# Side-chain swaps in an antibody Fv against an Lrp/AsnC regulator

The target is an Lrp/AsnC family transcriptional regulator from a Candidatus Bathyarchaeota archaeon.

Target sequence: MLEHFLSFLCSNQQISRSEGNCLEAYILLNAEPGRIWEVAEATLKIEGVKKAHAVAGQFDAVVYVEFPKMEDLGKIIEKIQHLKGVRGTQTLIAIPPTIRK

Starting Fv: VH: DVQLQESGPSLVKPSQTLSLTCSVTGDSISSNSWSWIRKFPGNRLEYMGYVYGSGSTYYNPSLKSRISITRDTSKNQYYLDLNSVTTEDTATYYCANFDLEYWGQGTLVTVSA VL: DIVLTQSPATLSVTPGNSVSLSCRASQSVLRLLHWYQQKSHESPRLLIKAASTRVSGIPSRFSGSGSGTDFTLSINSVETEDFGMYFCQQDFSSSDTFGGGTKLEIK

Predicted starting complex, target first:
Amino acid sequence: MLEHFLSFLCSNQQISRSEGNCLEAYILLNAEPGRIWEVAEATLKIEGVKKAHAVAGQFDAVVYVEFPKMEDLGKIIEKIQHLKGVRGTQTLIAIPPTIRK
Amino acid sequence: DVQLQESGPSLVKPSQTLSLTCSVTGDSISSNSWSWIRKFPGNRLEYMGYVYGSGSTYYNPSLKSRISITRDTSKNQYYLDLNSVTTEDTATYYCANFDLEYWGQGTLVTVSA
Amino acid sequence: DIVLTQSPATLSVTPGNSVSLSCRASQSVLRLLHWYQQKSHESPRLLIKAASTRVSGIPSRFSGSGSGTDFTLSINSVETEDFGMYFCQQDFSSSDTFGGGTKLEIK
Repeated sequence: MLEHFLSFLCSNQQISRSEGNCLEAYILLNAEPGRIWEVAEATLKIEGVKKAHAVAGQFDAVVYVEFPKMEDLGKIIEKIQHLKGVRGTQTLIAIPPTIRK
Repeated sequence: DVQLQESGPSLVKPSQTLSLTCSVTGDSISSNSWSWIRKFPGNRLEYMGYVYGSGSTYYNPSLKSRISITRDTSKNQYYLDLNSVTTEDTATYYCANFDLEYWGQGTLVTVSA
Repeated sequence: DIVLTQSPATLSVTPGNSVSLSCRASQSVLRLLHWYQQKSHESPRLLIKAASTRVSGIPSRFSGSGSGTDFTLSINSVETEDFGMYFCQQDFSSSDTFGGGTKLEIK
């Protein structure tokens, strides 16, 4: 009776019949000067992080994440905030489009 | 080219506040971030905390209720205050930059009655 | 906190021989693991940053390797000036931690 389900995660490795909608967010962060690229690279190792870019402007990096539940977003944010050199984060949660296929 | 130097008392009595100064040359303290580290007898190193260039601080949780790191940009100095010391706070105290690449010479502080 | 465990605690070596020092992290620190040398009555000196990048001015006999949880500092053909304490340090988390150190001493 053990199901043959693979762990469903919003990642490139997901293989699941419950491919429900993944939630999306953009995490904007500021970092210590000289740590921006190290911080961006470190975020890419966190499960759920799909893209990370150093940027110019008000923020130093933008991190795109996909996650199945809001509690998972909180864990991703906490892991990012505990990276050395991260001064702060601001999260923009994507609003799903209202138009369906 | 960045140089750091610790100064302060070498002897502090239990229950008092240990206060140290780090003087920085070769860089402005307002444009970088700065750390305090200590080395106990027996060669154990402990990271104490840092102050960001913006003035925000991080403190090691083991010290959080007792530690304060402040700065004075006009003197290009930053400071360590450690409250309510015990003999277990006897250590060599170092100031260093954020990435721990440039270190001061260290100052031995003994906590003894 | 991320615990860094260094081994051996003491390493006795004849100058000219090569040695390897180990640092193991209790959880992955990616490549954010750094190596320091501290001689008697001196402050720590950064040797290797980010697991394998030798700092300018450090002799080529020092090299670092590893990622994740297992890291190694290698010293080829140890010289008399190399004796002292060696520490690893991680700055992956805001709570930086150091290993307990390896004392390199003359045999």

All structures and binding changes described here are computed predictions, not measurements.

## CDR-L3 and CDR-H3

How does the L:Phe92→Tyr + L:Ser93→Thr variant bind compared with the starting design? It is predicted to bind more tightly, and becomes the best design so far. (H: and L: mark the antibody's heavy and light chains, each numbered sequentially; unprefixed residues are the target's.) L:Tyr92 keeps the old ring's packing on Leu83 and its backbone hydrogen bond with Lys84. L:Thr93 grazes His82 and Lys84, as serine did, and now Leu83 too. Such small changes don't reveal which swap helps.

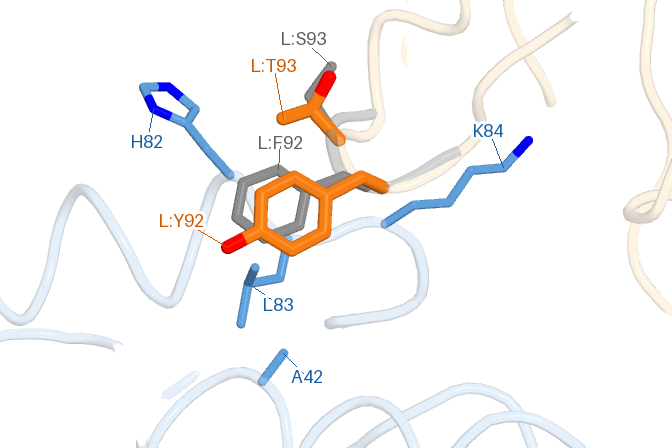
L:Phe92→Tyr + L:Ser93→Thr beside His82, Leu83 and Lys84, with old side chains gray, new ones orange and target residues blue. Only one of the repeated predictions is pictured each time, with dashes for its possible hydrogen bonds; the description keeps to bonds found in a majority of the models.

Tighter or looser binding after H:Phe98→Tyr + L:Thr93→Leu? Much looser, by prediction. H:Phe98 in CDR-H3 lies against Glu32, Arg35 and Lys84, while L:Thr93 is peripheral. The variant cannot be placed reliably on the target, and this pair alone cannot tell us which swap is responsible.

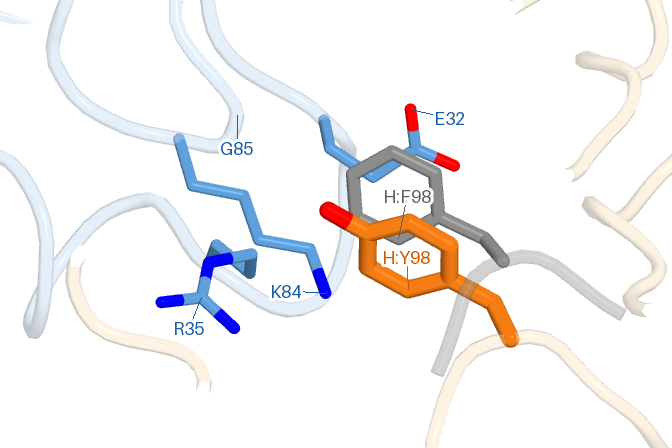
H:Phe98→Tyr with Glu32, Arg35 and Lys84.

## The Glu38–Lys45 helix and Glu32

How would you describe the impact of L:Leu30→Trp on binding? Most likely negligible in the model, so leucine stays. In CDR-L1, it rests on Ala42 and Lys45 of a target helix. Tryptophan also reaches Glu41, and L:Leu32 settles against Glu38. There seems to be room here, but little reward for filling it.

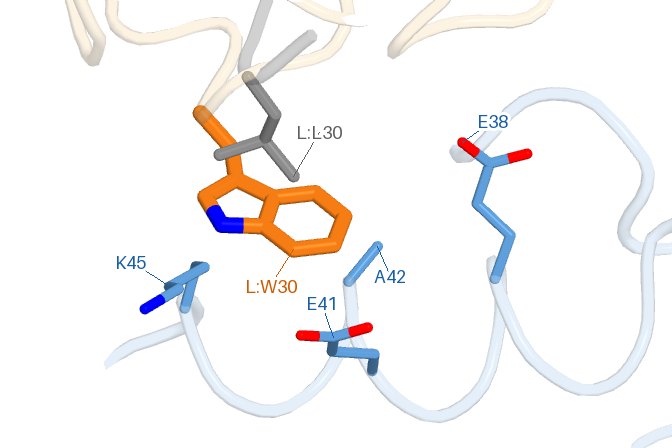
L:Leu30→Trp with Glu38, Glu41, Ala42 and Lys45.

Does H:Ser33→Arg leave binding unchanged? No, predicted binding falls sharply. This CDR-H1 serine hydrogen-bonds to Glu32. Arginine might seem a natural partner for glutamate, yet no dependable pose emerges. It may be too long for a spot that a small hydroxyl serves.

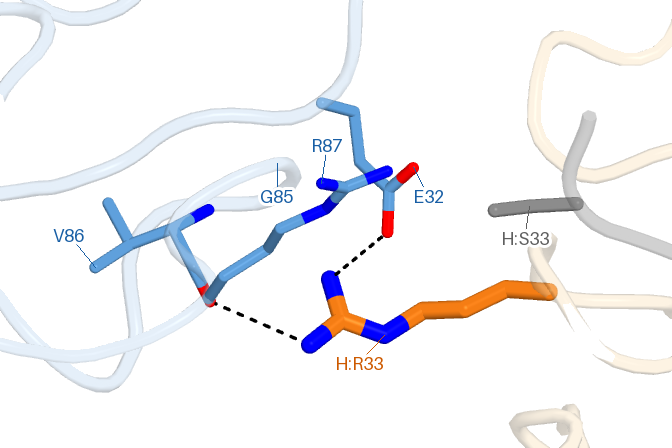
H:Ser33→Arg with Glu32, Val86 and Arg87.

Is binding worse or better with H:Phe98→Tyr alone? Worse, the model predicts, and again the pose is uncertain. The only addition is a hydroxyl at the ring's tip, which perhaps fits poorly among Glu32, Arg35 and Lys84. This swap probably accounts for at least part of the earlier pair's loss.

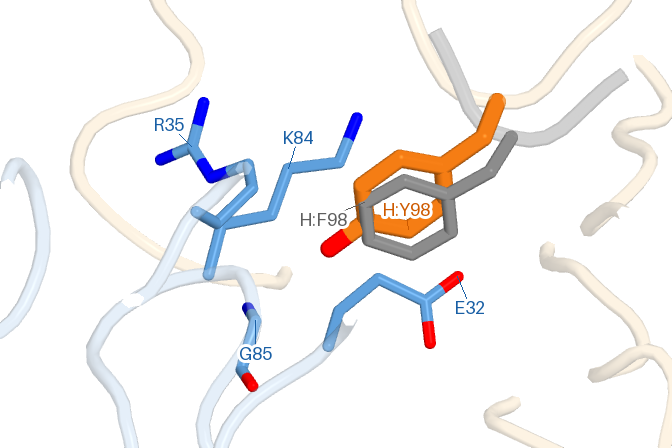
H:Phe98→Tyr with Glu32, Arg35, Lys84 and Gly85.

## Around Arg35

Would L:Asp91→Phe help or hurt the interaction? It is expected to hurt badly. This CDR-L3 aspartate forms a salt bridge with Arg35, hydrogen-bonds to it through its own backbone, and packs on Lys84. Phenylalanine offers those positive residues no countercharge, which may be why the variant finds no clear placement.

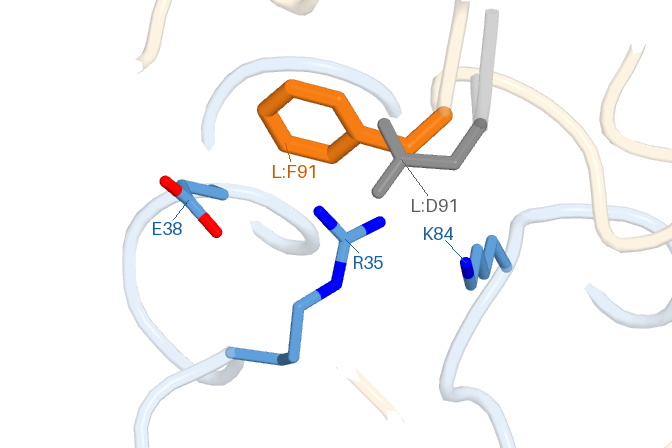
L:Asp91→Phe with Arg35, Glu38 and Lys84.

How does the L:Leu32→Glu variant bind compared with the best design so far? Far more weakly, by prediction, with no trustworthy pose. The CDR-L1 leucine only brushes Arg35 and Glu38. A glutamate could in principle pair with the arginine, but repulsion from Glu38 and nearby L:Asp91 may outweigh that.

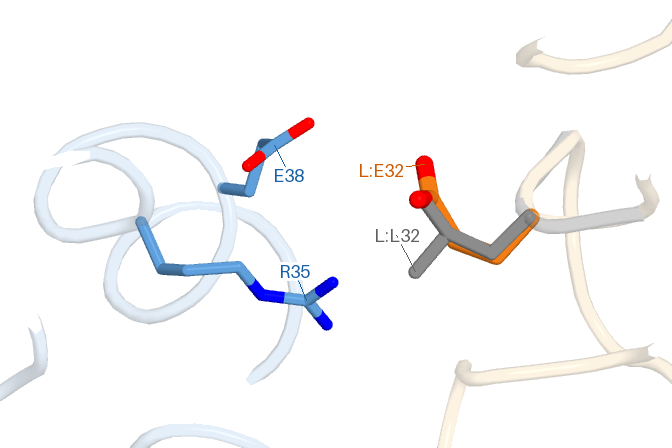
L:Leu32→Glu, laid onto the earlier design's pose, with Arg35 and Glu38.

Tighter or looser after H:Asp99→Gln + L:Tyr92→His? Looser, as modelled. H:Asp99 in CDR-H3 lightly touches Arg35, whereas glutamine makes no lasting target contact. L:His92 retains the backbone bond with Lys84 but gives up the packing on Leu83. Either the missing charge or the smaller, more polar ring could be the cause.

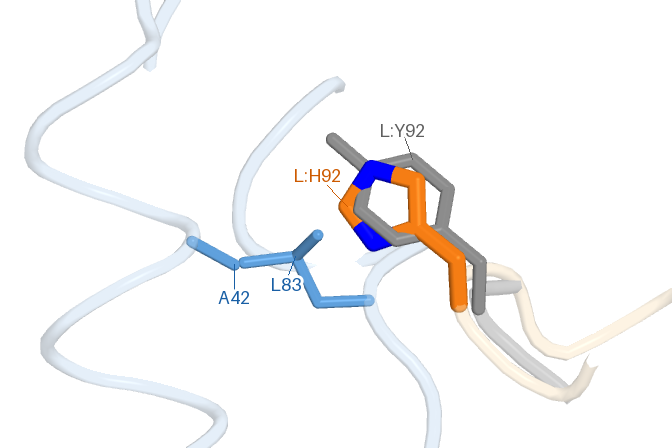
L:Tyr92→His with Ala42 and Leu83.

## The Gln81–Val86 stretch and its surroundings

What impact does H:Tyr50→Arg have on binding? Most likely a strongly negative one, according to the model. The CDR-H2 tyrosine skims Lys84 and Gly85, and with arginine the pose becomes unreliable. Putting a positive charge beside Lys84 is a plausible cause.

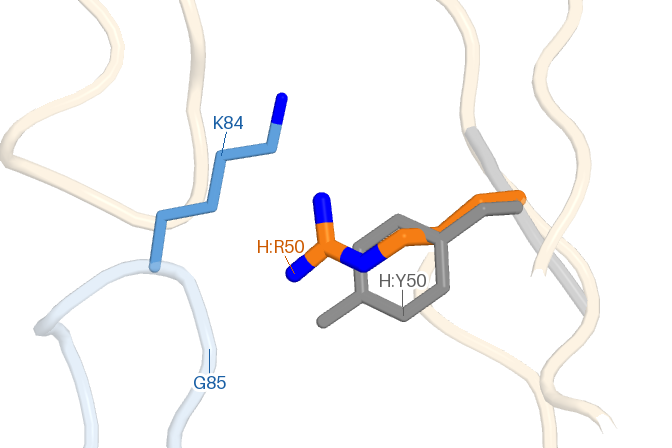
H:Tyr50→Arg with Lys84 and Gly85.

Does L:Ser94→Lys leave binding unchanged? No, predicted binding rises greatly, and this variant becomes the best design so far. The CDR-L3 serine contributes a backbone-to-backbone hydrogen bond with His82. Lysine preserves it, packs on Leu83 and Lys84, and adds hydrogen bonds to the backbones of Gln81 and Val86. Its long arm probably delivers an amino group to carbonyl oxygens exposed where a helix gives way to a loop.

That appears to outweigh the losses elsewhere: H:Tyr52 packing on Glu32, L:Asp96 packing on Lys84, and the backbone bond from L:Asp91 to Arg35.

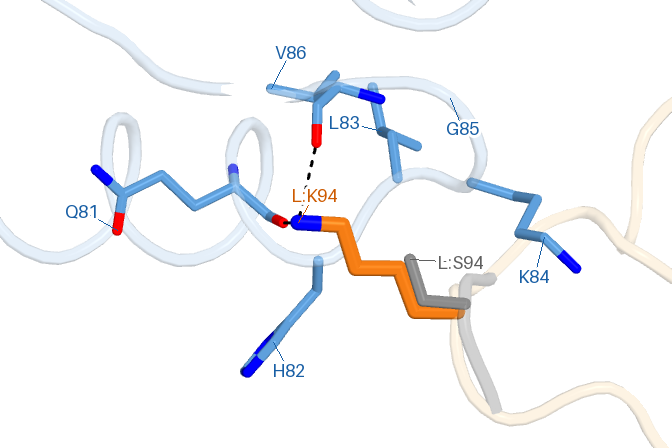
L:Ser94→Lys with the target stretch from Gln81 to Val86.

Is binding worse or better with L:Leu30→Gln + L:Thr93→Glu? It is predicted to be much worse. L:Gln30 still packs on Ala42 and Lys45 and adds a hydrogen bond to the Ala42 backbone, while L:Glu93 stays as marginal as threonine. H:Phe98 even gains Gly85, and L:Asp91 recovers its backbone bond to Arg35. The contacts don't explain the drop, and neither swap can be singled out.

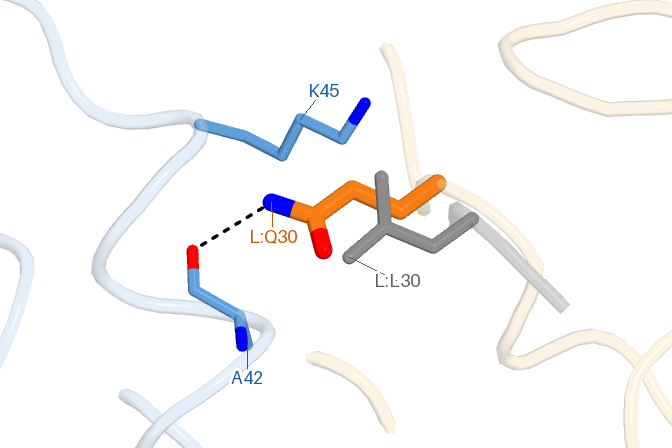
L:Leu30→Gln with Ala42 and Lys45.

Would L:Thr93→Leu by itself help or hurt? Neither, really: computed binding is about the same, and threonine stays. Leucine turns glancing contact with His82 and Leu83 into real packing, but extra hydrophobic surface at this edge seems to buy little.

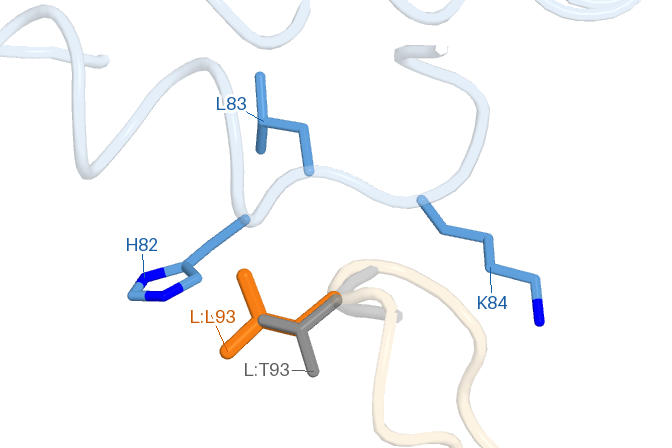
L:Thr93→Leu with His82, Leu83 and Lys84.

How does the H:Tyr50→Phe variant compare with the best design so far? It is expected to bind more weakly. Both rings now pack on Lys84, and H:Tyr52 gains a hydrogen bond to the Val86 backbone. The tyrosine hydroxyl appears to matter, though the contacts don't show why.

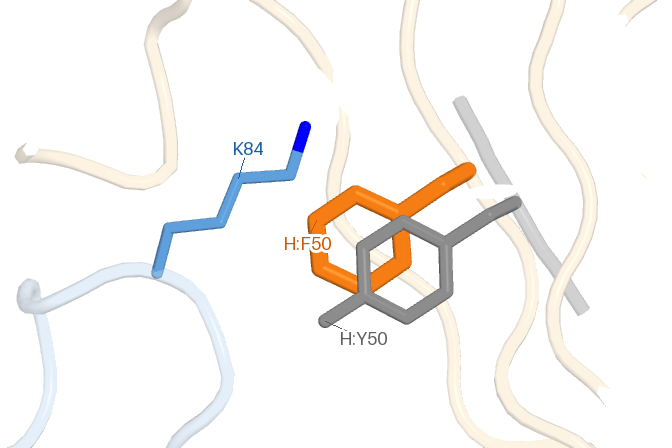
H:Tyr50→Phe with Lys84.

## Between Arg35 and Lys84

Tighter or looser after H:Phe98→Trp? Tighter, by prediction, making this the best design so far. Tryptophan keeps the packing on Glu32, Arg35 and Lys84, and restores a hydrogen bond from its backbone to Lys84 that the starting design had. H:Tyr58 now meets His82, L:Leu30 reaches Glu41, and L:Asp91 regains its backbone bond to Arg35, although H:Asp99 loses a salt bridge it had formed with that arginine.

The broad, electron-rich indole may suit the neighbouring positive charges. Its success also suggests that tyrosine's trouble here is the hydroxyl rather than bulk alone.

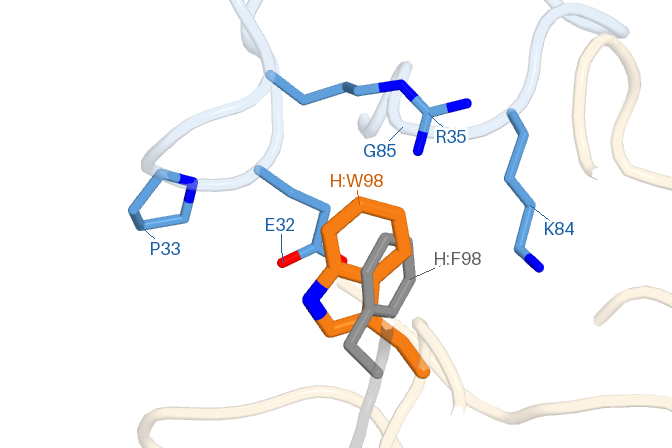
H:Phe98→Trp with Glu32, Pro33, Arg35 and Lys84.

How would you describe the impact of L:Asp91→Tyr? Most likely very negative in the model. Tyrosine packs on Arg35 and Glu38 and hydrogen-bonds to the latter, but forfeits the salt bridge and backbone bond to Arg35 and the contact with Lys84. L:Asp96 gains packing on Lys84, while H:Tyr50, H:Tyr58 and L:Leu30 come away from Lys84, His82 and Glu41, respectively. A neutral hydrogen bond seems a poor trade for the charge pair.

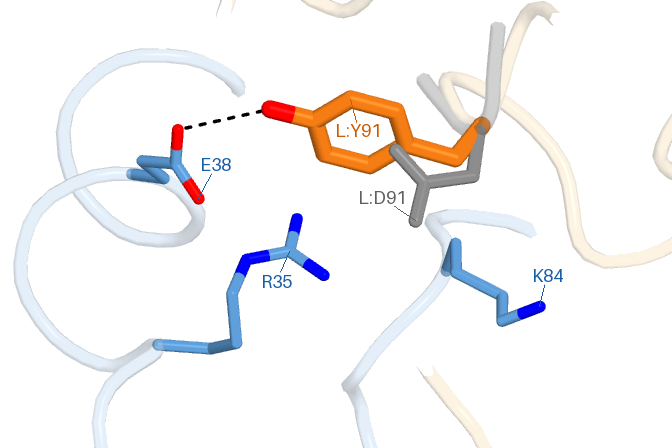
L:Asp91→Tyr with Arg35, Glu38 and Lys84.

Does L:Asp91→Trp leave binding unchanged? No, predicted binding drops steeply, and no convincing pose is found. Like phenylalanine and tyrosine, tryptophan removes the partner charge for Arg35 while adding bulk. Either change could matter, since all three replacements make both.

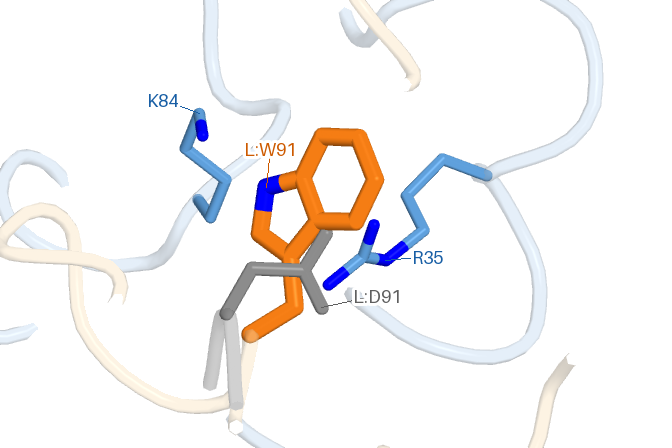
L:Asp91→Trp, laid onto the earlier design's pose, with Arg35 and Lys84.

Is binding worse or better with H:Tyr50→Phe now that H:Trp98 is present? Worse again, as computed. The ring still lies against Lys84, so the contacts offer no explanation, but the preference for tyrosine holds in both backgrounds.

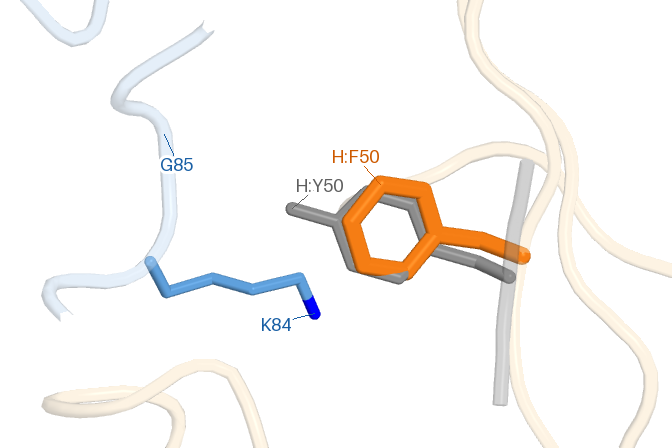
H:Tyr50→Phe with Lys84 and Gly85.

## What the target wants from a binder

The best design overall carries H:Phe98→Trp + L:Phe92→Tyr + L:Ser93→Thr + L:Ser94→Lys. It is predicted to bind far better than the start, with a confidently modelled interface.

Final Fv: VH: DVQLQESGPSLVKPSQTLSLTCSVTGDSISSNSWSWIRKFPGNRLEYMGYVYGSGSTYYNPSLKSRISITRDTSKNQYYLDLNSVTTEDTATYYCANWDLEYWGQGTLVTVSA VL: DIVLTQSPATLSVTPGNSVSLSCRASQSVLRLLHWYQQKSHESPRLLIKAASTRVSGIPSRFSGSGSGTDFTLSINSVETEDFGMYFCQQDYTKSDTFGGGTKLEIK

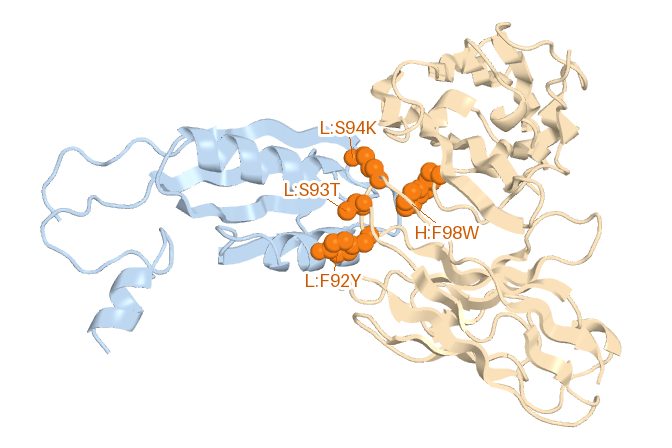
The final complex, with the target pale blue, the binder pale orange and side chains that differ from the start as orange spheres.

The predictions favor a binder that grips the Gln81–Val86 backbone and surrounds Arg35 and Lys84 with rings and acids. L:Lys94 supplies a long hydrogen-bond donor, reaching the backbones of Gln81, Leu83 and Val86 in the final model. H:Trp98 spreads a broad ring across Glu32, Arg35 and Lys84. L:Asp91 pairs with Arg35, and L:Asp96, never varied, with Lys84. In support, the predictions favor tyrosine at H:50, small polar serine at H:33 and, less certainly, a ring at L:92 that covers Leu83.

They disfavor aromatics at L:91, arginine at H:33 or H:50, phenylalanine at H:50, tyrosine at H:98, glutamate at L:32, and the pairs L:Gln30 + L:Glu93 and H:Gln99 + L:His92. Larger hydrophobic side chains at L:30 or L:93 add contact but no clear predicted benefit.